# Designing a nanobody against UPF0102 protein F6R98_01345

The target is UPF0102 protein F6R98_01345, from Gammaproteobacteria.

Target sequence: MKGGAARRDNAHLVSGRQAEDCALTFLEKNGLRLLDRNFLCRGGEIDLIMLDGVQLVFVEVRFRSSSRFGGAAESVDGRKQARIARAASWYMSSRRLDCPARFDVVAVSPGNEELKVDWIPDAFHGGES

Starting nanobody, numbered sequentially along the chain: QVQLQESGGGLVQAGGSLRVSCAASGRTVSSFAVAWFRQAPGKEREFLAAMSWRGRTTYGDSVRGRFTISRDYAKNSVDLQLDGLRPEDTAVYYCAAGIGGPPSWDPRYVAYWGQGTQVTVSS

A model of the two together, with the target as the first chain:
Amino acid sequence: MKGGAARRDNAHLVSGRQAEDCALTFLEKNGLRLLDRNFLCRGGEIDLIMLDGVQLVFVEVRFRSSSRFGGAAESVDGRKQARIARAASWYMSSRRLDCPARFDVVAVSPGNEELKVDWIPDAFHGGES
Amino acid sequence: QVQLQESGGGLVQAGGSLRVSCAASGRTVSSFAVAWFRQAPGKEREFLAAMSWRGRTTYGDSVRGRFTISRDYAKNSVDLQLDGLRPEDTAVYYCAAGIGGPPSWDPRYVAYWGQGTQVTVSS
Repeated sequence: MKGGAARRDNAHLVSGRQAEDCALTFLEKNGLRLLDRNFLCRGGEIDLIMLDGVQLVFVEVRFRSSSRFGGAAESVDGRKQARIARAASWYMSSRRLDCPARFDVVAVSPGNEELKVDWIPDAFHGGES
Repeated sequence: QVQLQESGGGLVQAGGSLRVSCAASGRTVSSFAVAWFRQAPGKEREFLAAMSWRGRTTYGDSVRGRFTISRDYAKNSVDLQLDGLRPEDTAVYYCAAGIGGPPSWDPRYVAYWGQGTQVTVSS
């Protein structure tokens, strides 16, 4: 029985998907409702698109191999922010949504025995909407 | 976190007018979109009018020109003025809050519904 070998292979292949699933589960437990995931358009991609009451939430999920400086989530750089904001604008216009929106970051990292989640609501601002 | 309460329904003669009001608590009405729907017995819920958080308005084809949606910041409400009422306008009138926008609302985008107010138009 070779359980150890299978687990090592899985850790290499599934960390990004595990992080996204972990983030989704965490946000749902916090009352958000999933509208779409892995939205892809010209110029960008959004990991999770969720509804928080009457507010649309665009979520960037980041997976880190370790908590190098005490576990705080890092900000998304300006170019990545711009790409996410463009994708969000396209998502809203193609679905004729005219509502407040915000951009959240969920950082997922290894913990002692389970993944650690650091949720940063309203982590950055998009362009004019 | 947003609660909606409709009021202003009642009995009115054909050709008459009513004003129904959707009072919100928890958030200001300028921070989300509000729509009005109605449902007659045995019928599906029908979209009537919506106001986006920025104040843009949309009307359903069956009520265009007769109904007017507006916001009242003092009452924290979104109101629907019903003019030229006909017996076929008889229904329960519901307001909804969410992220939907013109021209129509997808139920997936509704976060909160009101309980409804009855409007009855006699011939």

All structures and changes in binding described here are computed predictions, not measurements.

## Around the target's Leu97 and Asp98

Trial 1. What happens with Phe32Tyr in the nanobody's CDR1 and Tyr109Thr in CDR3?

Result: The pair is predicted to bind more weakly. Tyr109 lies against the target's Leu35 and Leu97, whereas threonine only grazes target Arg33 and Leu51. Position 32 still meets target Val54, though the binder's Arg27 no longer does. Uncovering the leucines is a plausible cost, but neither substitution is tested alone.

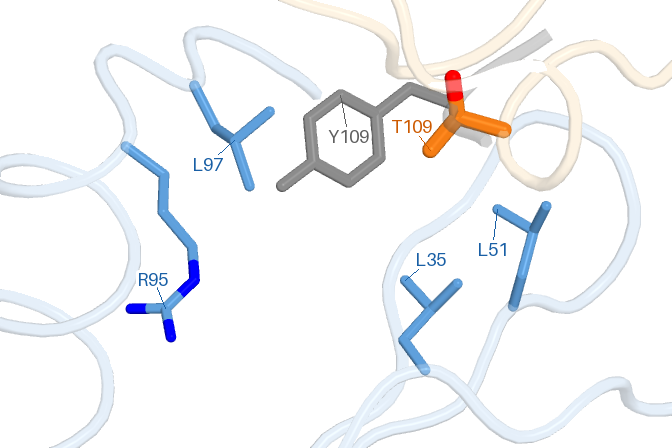
Tyr109Thr near target Leu35, Leu51, Arg95 and Leu97, with the old side chain gray, the new one orange and target residues blue. These views use one predicted model apiece and draw its polar contacts as dashes; the text goes by what most predictions agree on, which may be fewer bonds.

Trial 2. How do Trp53Val in CDR2 and Val110Lys in CDR3 fare?

Result: The calculation strongly disfavors them and finds no reliable binding arrangement. Trp53 normally hydrogen-bonds to target Asp98 and covers Cys99 and Pro100, a job for which valine lacks both the donor and the reach. Val110 bonds through its backbone to target Arg33, where lysine would add a like charge. Either could be responsible.

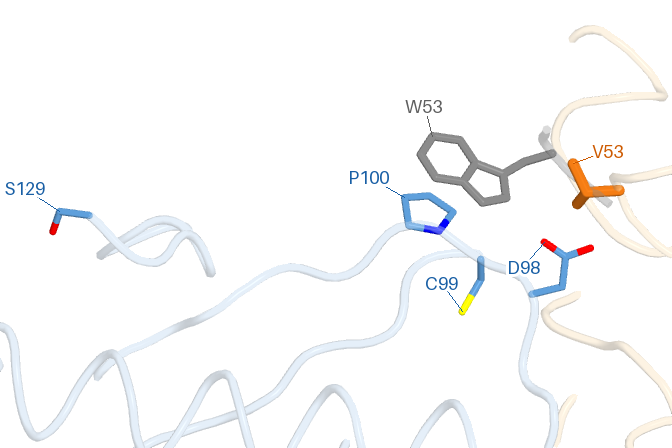
Trp53Val beside target Asp98, Cys99 and Pro100.

Trial 3. What about Pro103Glu and Ser104Asn, in the middle of CDR3?

Result: This design is predicted to bind more tightly and becomes the current lead. Neither original residue has a consistent contact. Now Asn104 hydrogen-bonds to the backbone of target Arg95, and Glu103 brushes Arg96. The binder's Arg108 also gains a salt bridge to target Asp36, while coming close to the like-charged Arg95. An amide and an acid seem to suit this arginine-rich stretch.

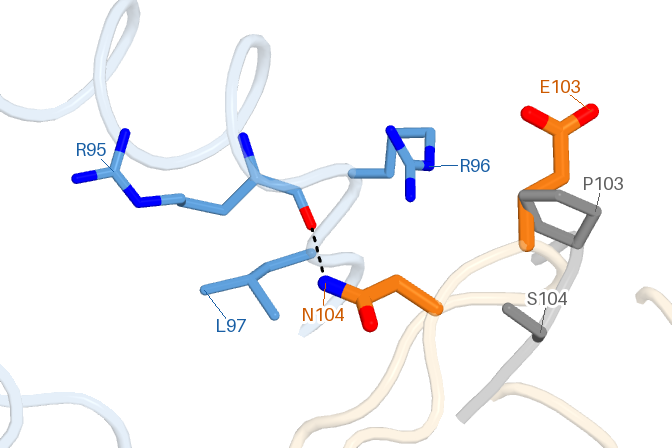
Ser104Asn and Pro103Glu beside target Arg95, Arg96 and Leu97.

Trial 4. What follows from Trp53Phe with Gly98Leu in CDR3?

Result: Predicted binding is about the same, so the lead stays. Phe53 still touches target Asp98 but gives up tryptophan's hydrogen bonds and its contact with Cys99 and Pro100. The binder's Ser52 lets go of Asp98 too, and its Ile99 trades contact with Gln55 for a backbone bond to Asp98. Leu98 loses glycine's faint touch on target Val54. Gains and losses may be cancelling.

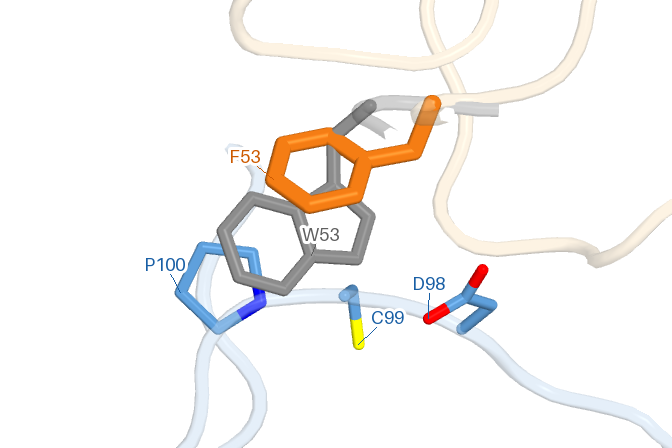
Trp53Phe beside target Asp98, Cys99 and Pro100.

## The target's Gly53–Val54 loop and Arg33

Trial 5. Does Val34Met in CDR1 with Ala111Gly in CDR3 change the picture?

Result: The calculation favors the pair, and both substitutions join the current lead. The contacts do not explain why. Position 34 has no regular target contact either way, and Gly111 only skims target Leu51 and Gly53, where alanine rested on Gly53. The binder even loses the Ser52 interactions with target Asp98 and the Arg108 salt bridge.

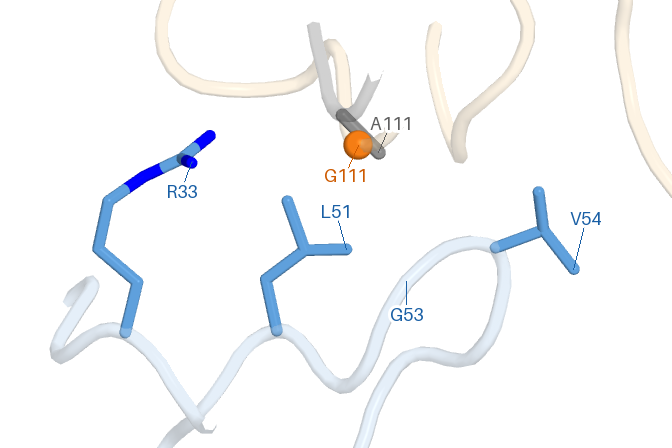
Ala111Gly near target Arg33, Leu51, Gly53 and Val54.

Trial 6. What does Phe32Glu do by itself?

Result: By the model, it is less likely to bind. Glutamate still reaches target Val54, but the binder's Val2 loses its contact there. A charged carboxylate is probably a poorer neighbor for valine than an aromatic ring.

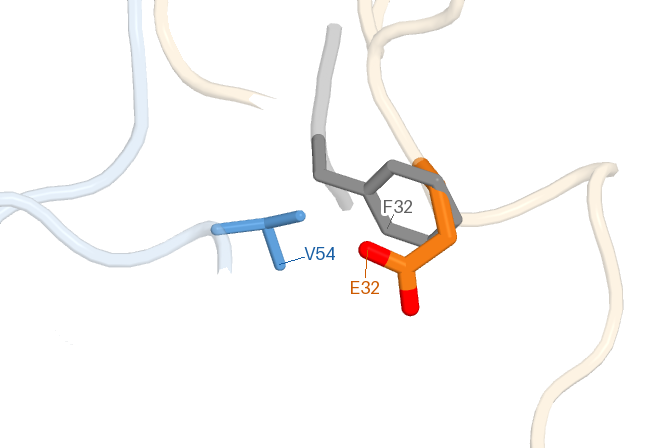
Phe32Glu beside target Val54.

Trial 7. How does CDR3 take Ala97Phe and Tyr109Phe?

Result: Much weaker binding is predicted, with little in the contacts to show why. Phe109 covers target Leu35 and Leu97 as tyrosine does. Phe97, like alanine, hardly meets target Val54, and the binder's Val2 slips off it. Crowding at the loop's base or the missing hydroxyl could matter.

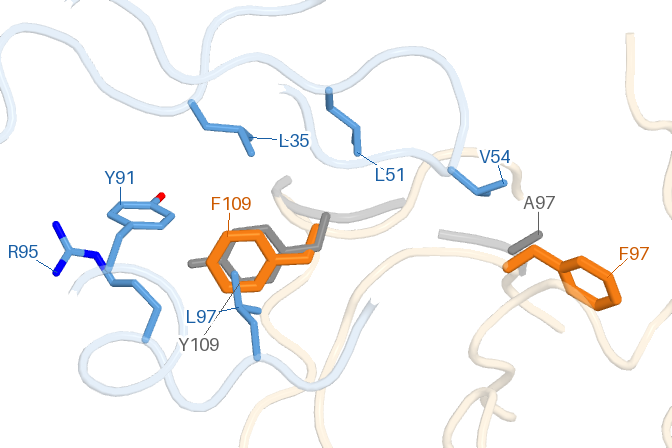
Tyr109Phe and Ala97Phe with target Leu35, Val54, Tyr91 and Leu97.

Trial 8. What is the effect of Gly98Met and Val110Asp?

Result: The design is far less likely to bind, and the model cannot place it with confidence. In the lead, Gly98 skims target Gly53 and Val54, and Val110's backbone bonds to target Arg33. Both charges tried at 110 now accompany an uncertain complex, so simple repulsion seems an incomplete explanation, though each comes with a second substitution.

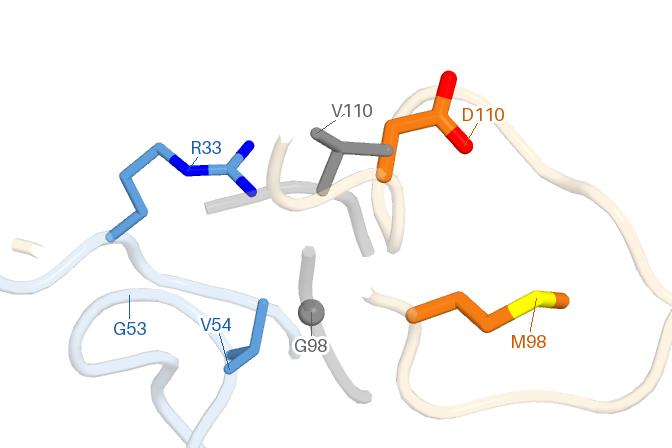
Val110Asp and Gly98Met near target Arg33, Gly53 and Val54.

Trial 9. And Pro107Lys with Tyr112Trp, toward the end of CDR3?

Result: The calculation disfavors them, although the contacts look unchanged. Trp112 sits on target Gly53 and Val54 like tyrosine, and Lys107 stays at the fringe of target Arg33. Losing proline's rigidity, adding positive charge near arginine or enlarging the ring might each contribute.

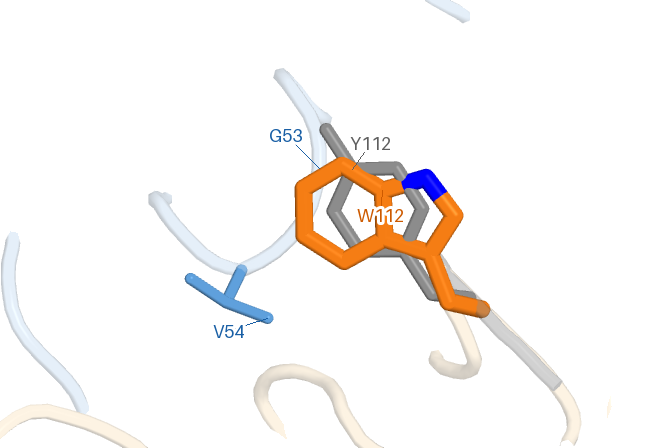
Tyr112Trp beside target Gly53 and Val54.

Trial 10. Where do Gly98Asn and Tyr112Lys take the design?

Result: It is predicted to bind much more weakly. Lys112 abandons the contact that tyrosine makes with target Gly53 and Val54, while Asn98 only brushes Val54. A new backbone bond from binder Gly101 to target Arg96 does not compensate. This uncharged surface probably prefers a flat ring to a flexible, charged chain.

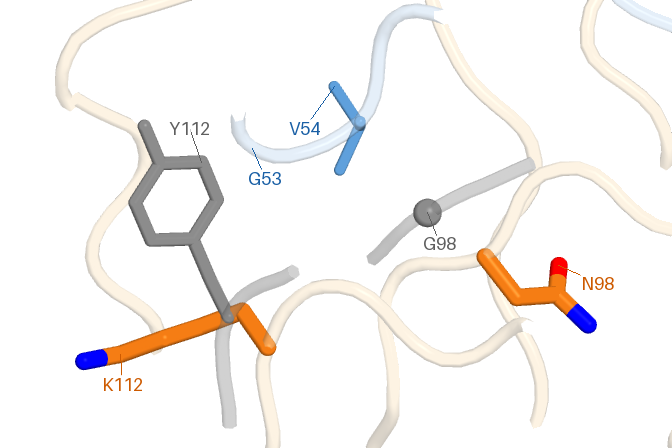
Gly98Asn and Tyr112Lys beside target Gly53 and Val54.

## The target's Leu51–Leu56 patch and its surroundings

Trial 11. What comes of Ser31His in CDR1 and Ile99Val in CDR3?

Result: The calculation shows no clear preference, and neither is kept. Val99 preserves isoleucine's contacts with target Leu51, Val54, Gln55, Leu56 and Cys99, as suits a similarly branched hydrophobic residue. His31 drops serine's marginal contact with target Pro100.

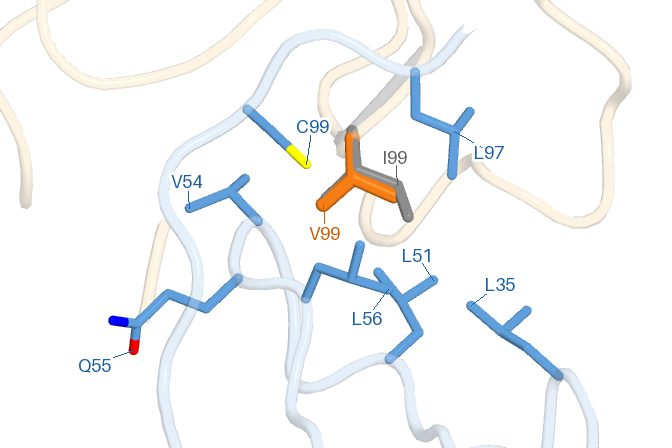
Ile99Val among target Leu51, Val54, Gln55, Leu56 and Cys99.

Trial 12. What about Ile99Tyr alone?

Result: The model makes binding far less likely and gives no dependable complex. Isoleucine nestles among target Leu51, Val54, Leu56 and Cys99, and a long ring with a polar tip presumably does not fit there.

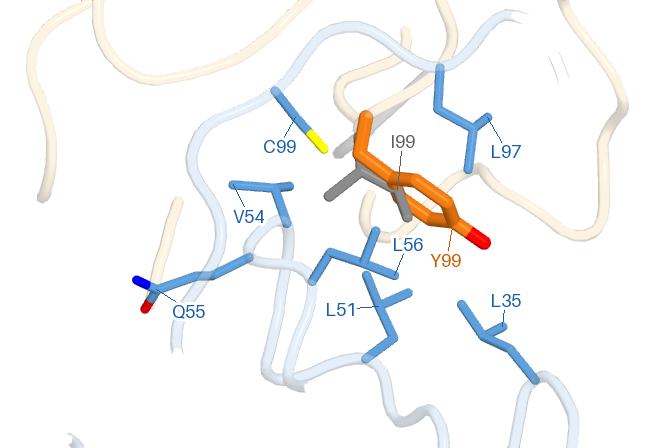
Ile99Tyr among target Leu51, Val54, Leu56 and Cys99.

Trial 13. How do Ala97Tyr and Ile99Ala compare with the lead?

Result: They are heavily disfavored by the calculation. Of isoleucine's partners, Ala99 keeps only target Cys99, and Tyr97 adds nothing to a faint contact with Val54. Binder Phe32 gains target Pro100, but Val2 leaves Val54 and Trp53 loses its bond to the Asp98 backbone. An underfilled patch is a likely cause, though a ring at 97 also accompanies the drop in trial 7.

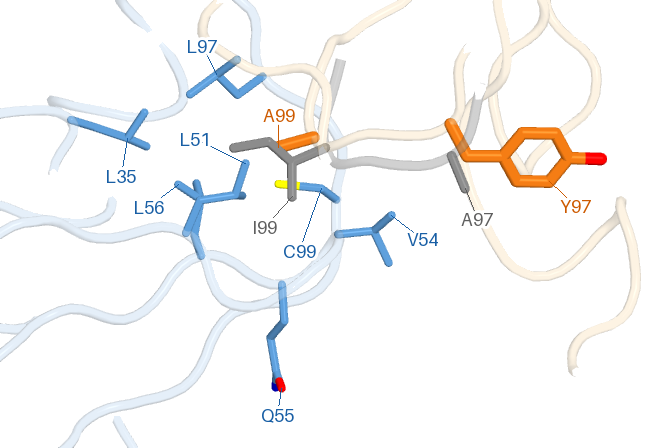
Ile99Ala and Ala97Tyr with target Leu51, Val54, Leu56 and Cys99.

Trial 14. What happens when CDR3 takes Pro102Arg and Arg108Glu?

Result: Predicted binding weakens. Glu108 keeps the backbone bond to target Arg33 but loses arginine's packing and hydrogen bond with Leu35, and puts an acid near target Asp36. Arg102 grazes target Asp98 and no longer Arg96, while binder Ser52 regains its bond to Asp98. The lost hold on Leu35 may be the main cost.

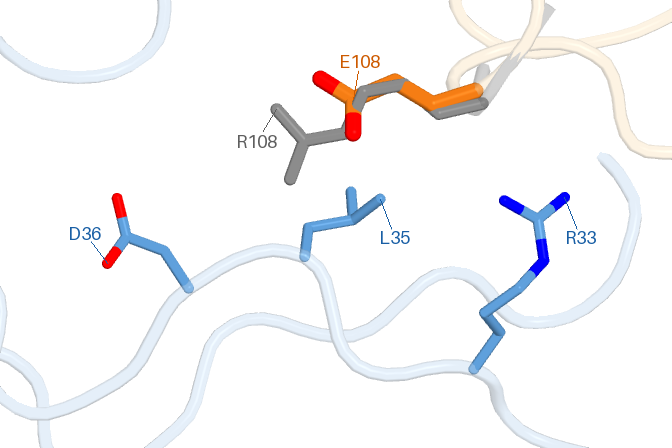
Arg108Glu beside target Arg33, Leu35 and Asp36.

Trial 15. What do Ile99Met and Gly100Asp do together?

Result: The pair is much less likely to bind, by the model, which settles on no convincing arrangement. Methionine is hydrophobic but lacks the branched shape that isoleucine sets against target Leu51 and Leu56. Gly100 only skirts target Leu97, and aspartate there could restrict the loop or repel target Asp98. Their effects cannot be separated.

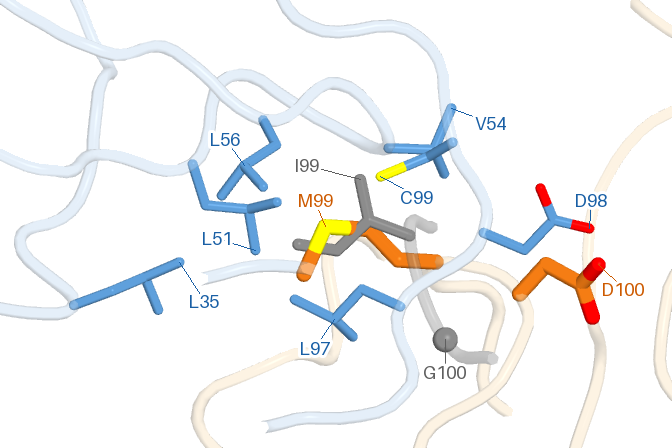
Ile99Met and Gly100Asp near target Leu51, Leu56, Leu97 and Asp98.

## CDR1 and the start of CDR3

Trial 16. How does Ile99Val fare alongside Arg27Leu in CDR1?

Result: This combination is predicted to bind more weakly. Val99 again keeps isoleucine's contacts, but Leu27 scarcely reaches target Val54, on which arginine rests. Binder Val2 and Trp53 lose contact with target Val54 and Pro100 respectively, while Glu103 settles onto Arg96. Since valine appears tolerated in trial 11, suspicion falls on the shorter side chain at 27.

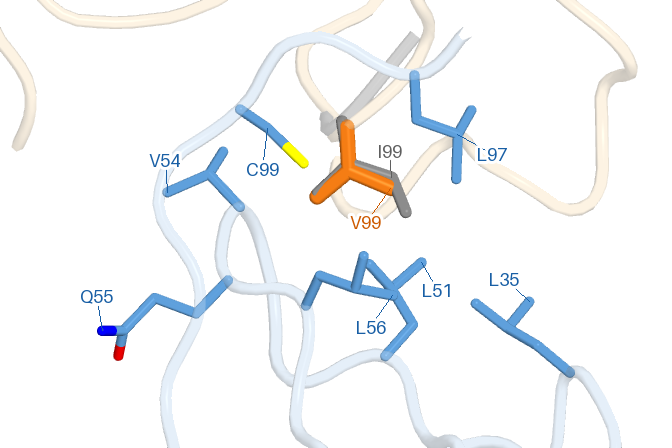
Ile99Val among target Leu35, Leu51, Val54, Leu56 and Cys99.

Trial 17. What does Gly98Leu do on its own?

Result: The calculation favors it, making this the current lead. Like glycine, leucine hardly touches target Val54, and binder Val2 loses its contact there. The gains lie at target Asp98, which now meets binder Arg54 and forms a backbone bond with Gly100. Leucine may act by shaping CDR3. In hindsight, Trp53Phe may mask this benefit in trial 4, and the partners of methionine and asparagine at 98 obscure their effects.

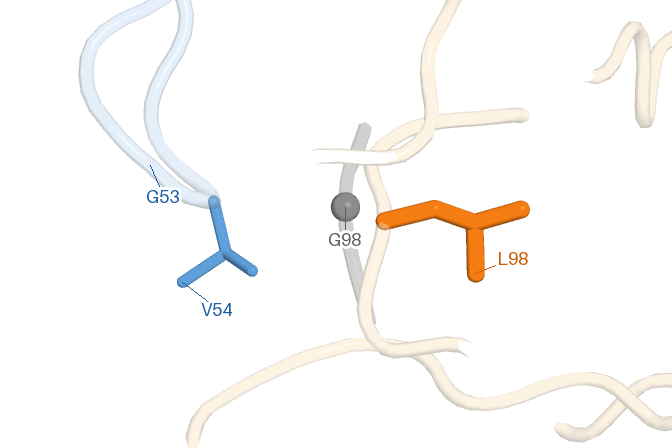
Gly98Leu beside target Gly53 and Val54.

Trial 18. What is the effect of Thr28Pro in CDR1?

Result: Predicted binding is essentially unchanged, and the lead stands. Neither threonine nor proline makes lasting contact with the target.

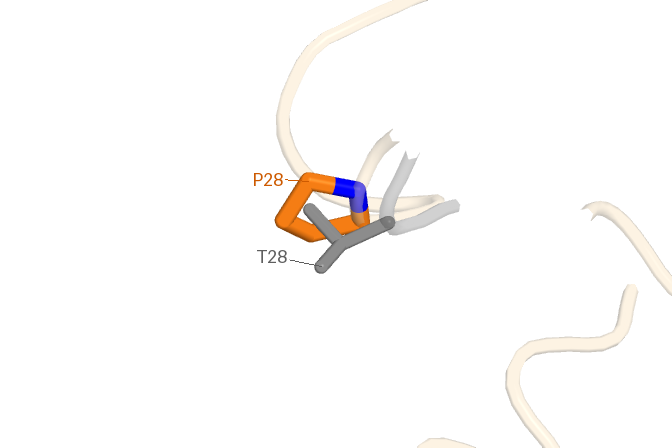
Thr28Pro, with no target residue close enough to be drawn.

## The whole interface

The best design comes from trial 17 and carries Val34Met, Gly98Leu, Pro103Glu, Ser104Asn and Ala111Gly. It is predicted to bind far more tightly than the start, with a confidently modelled interface.

Final sequence: QVQLQESGGGLVQAGGSLRVSCAASGRTVSSFAMAWFRQAPGKEREFLAAMSWRGRTTYGDSVRGRFTISRDYAKNSVDLQLDGLRPEDTAVYYCAALIGGPENWDPRYVGYWGQGTQVTVSS

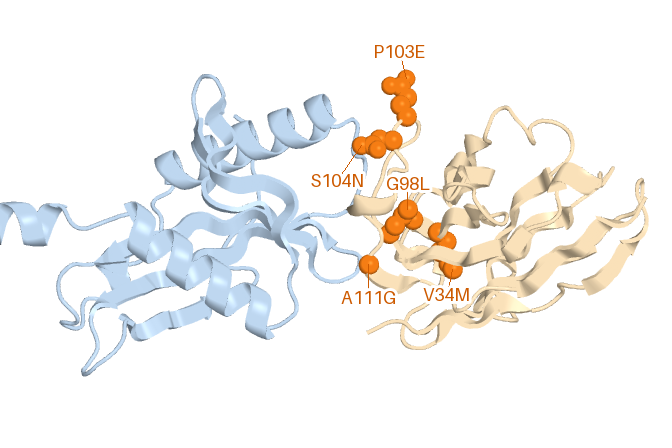
The final complex, with the target pale blue, the binder pale orange and side chains that differ from the start as orange spheres.

The predictions favor a compact, branched hydrophobic residue at binder position 99, isoleucine or perhaps valine, against target Leu51, Val54, Leu56 and Cys99. Aromatic rings surround it: Phe32 and Tyr112 on target Val54, and Tyr109 on Leu35 and Leu97. Leucine is preferred to glycine at binder position 98, apparently indirectly.

Polar contacts complete the modelled interface. Target Asp98 takes hydrogen bonds from binder Trp53 and the Gly100 backbone, plus a salt bridge from Arg54. Binder Glu103 and Asn104 engage target Arg95 and Arg96, the backbones of Arg108 and Val110 bond to target Arg33, and Arg108 also holds the Leu35 backbone.

The clearest things to avoid, by these predictions, are tyrosine at binder position 99 and glutamate at 32. Paired substitutions give less certain warnings against alanine or methionine at 99, rings at 97, small residues at 53 or 109, leucine at 27, acids at 100 or 108, and charges at 110 or 112.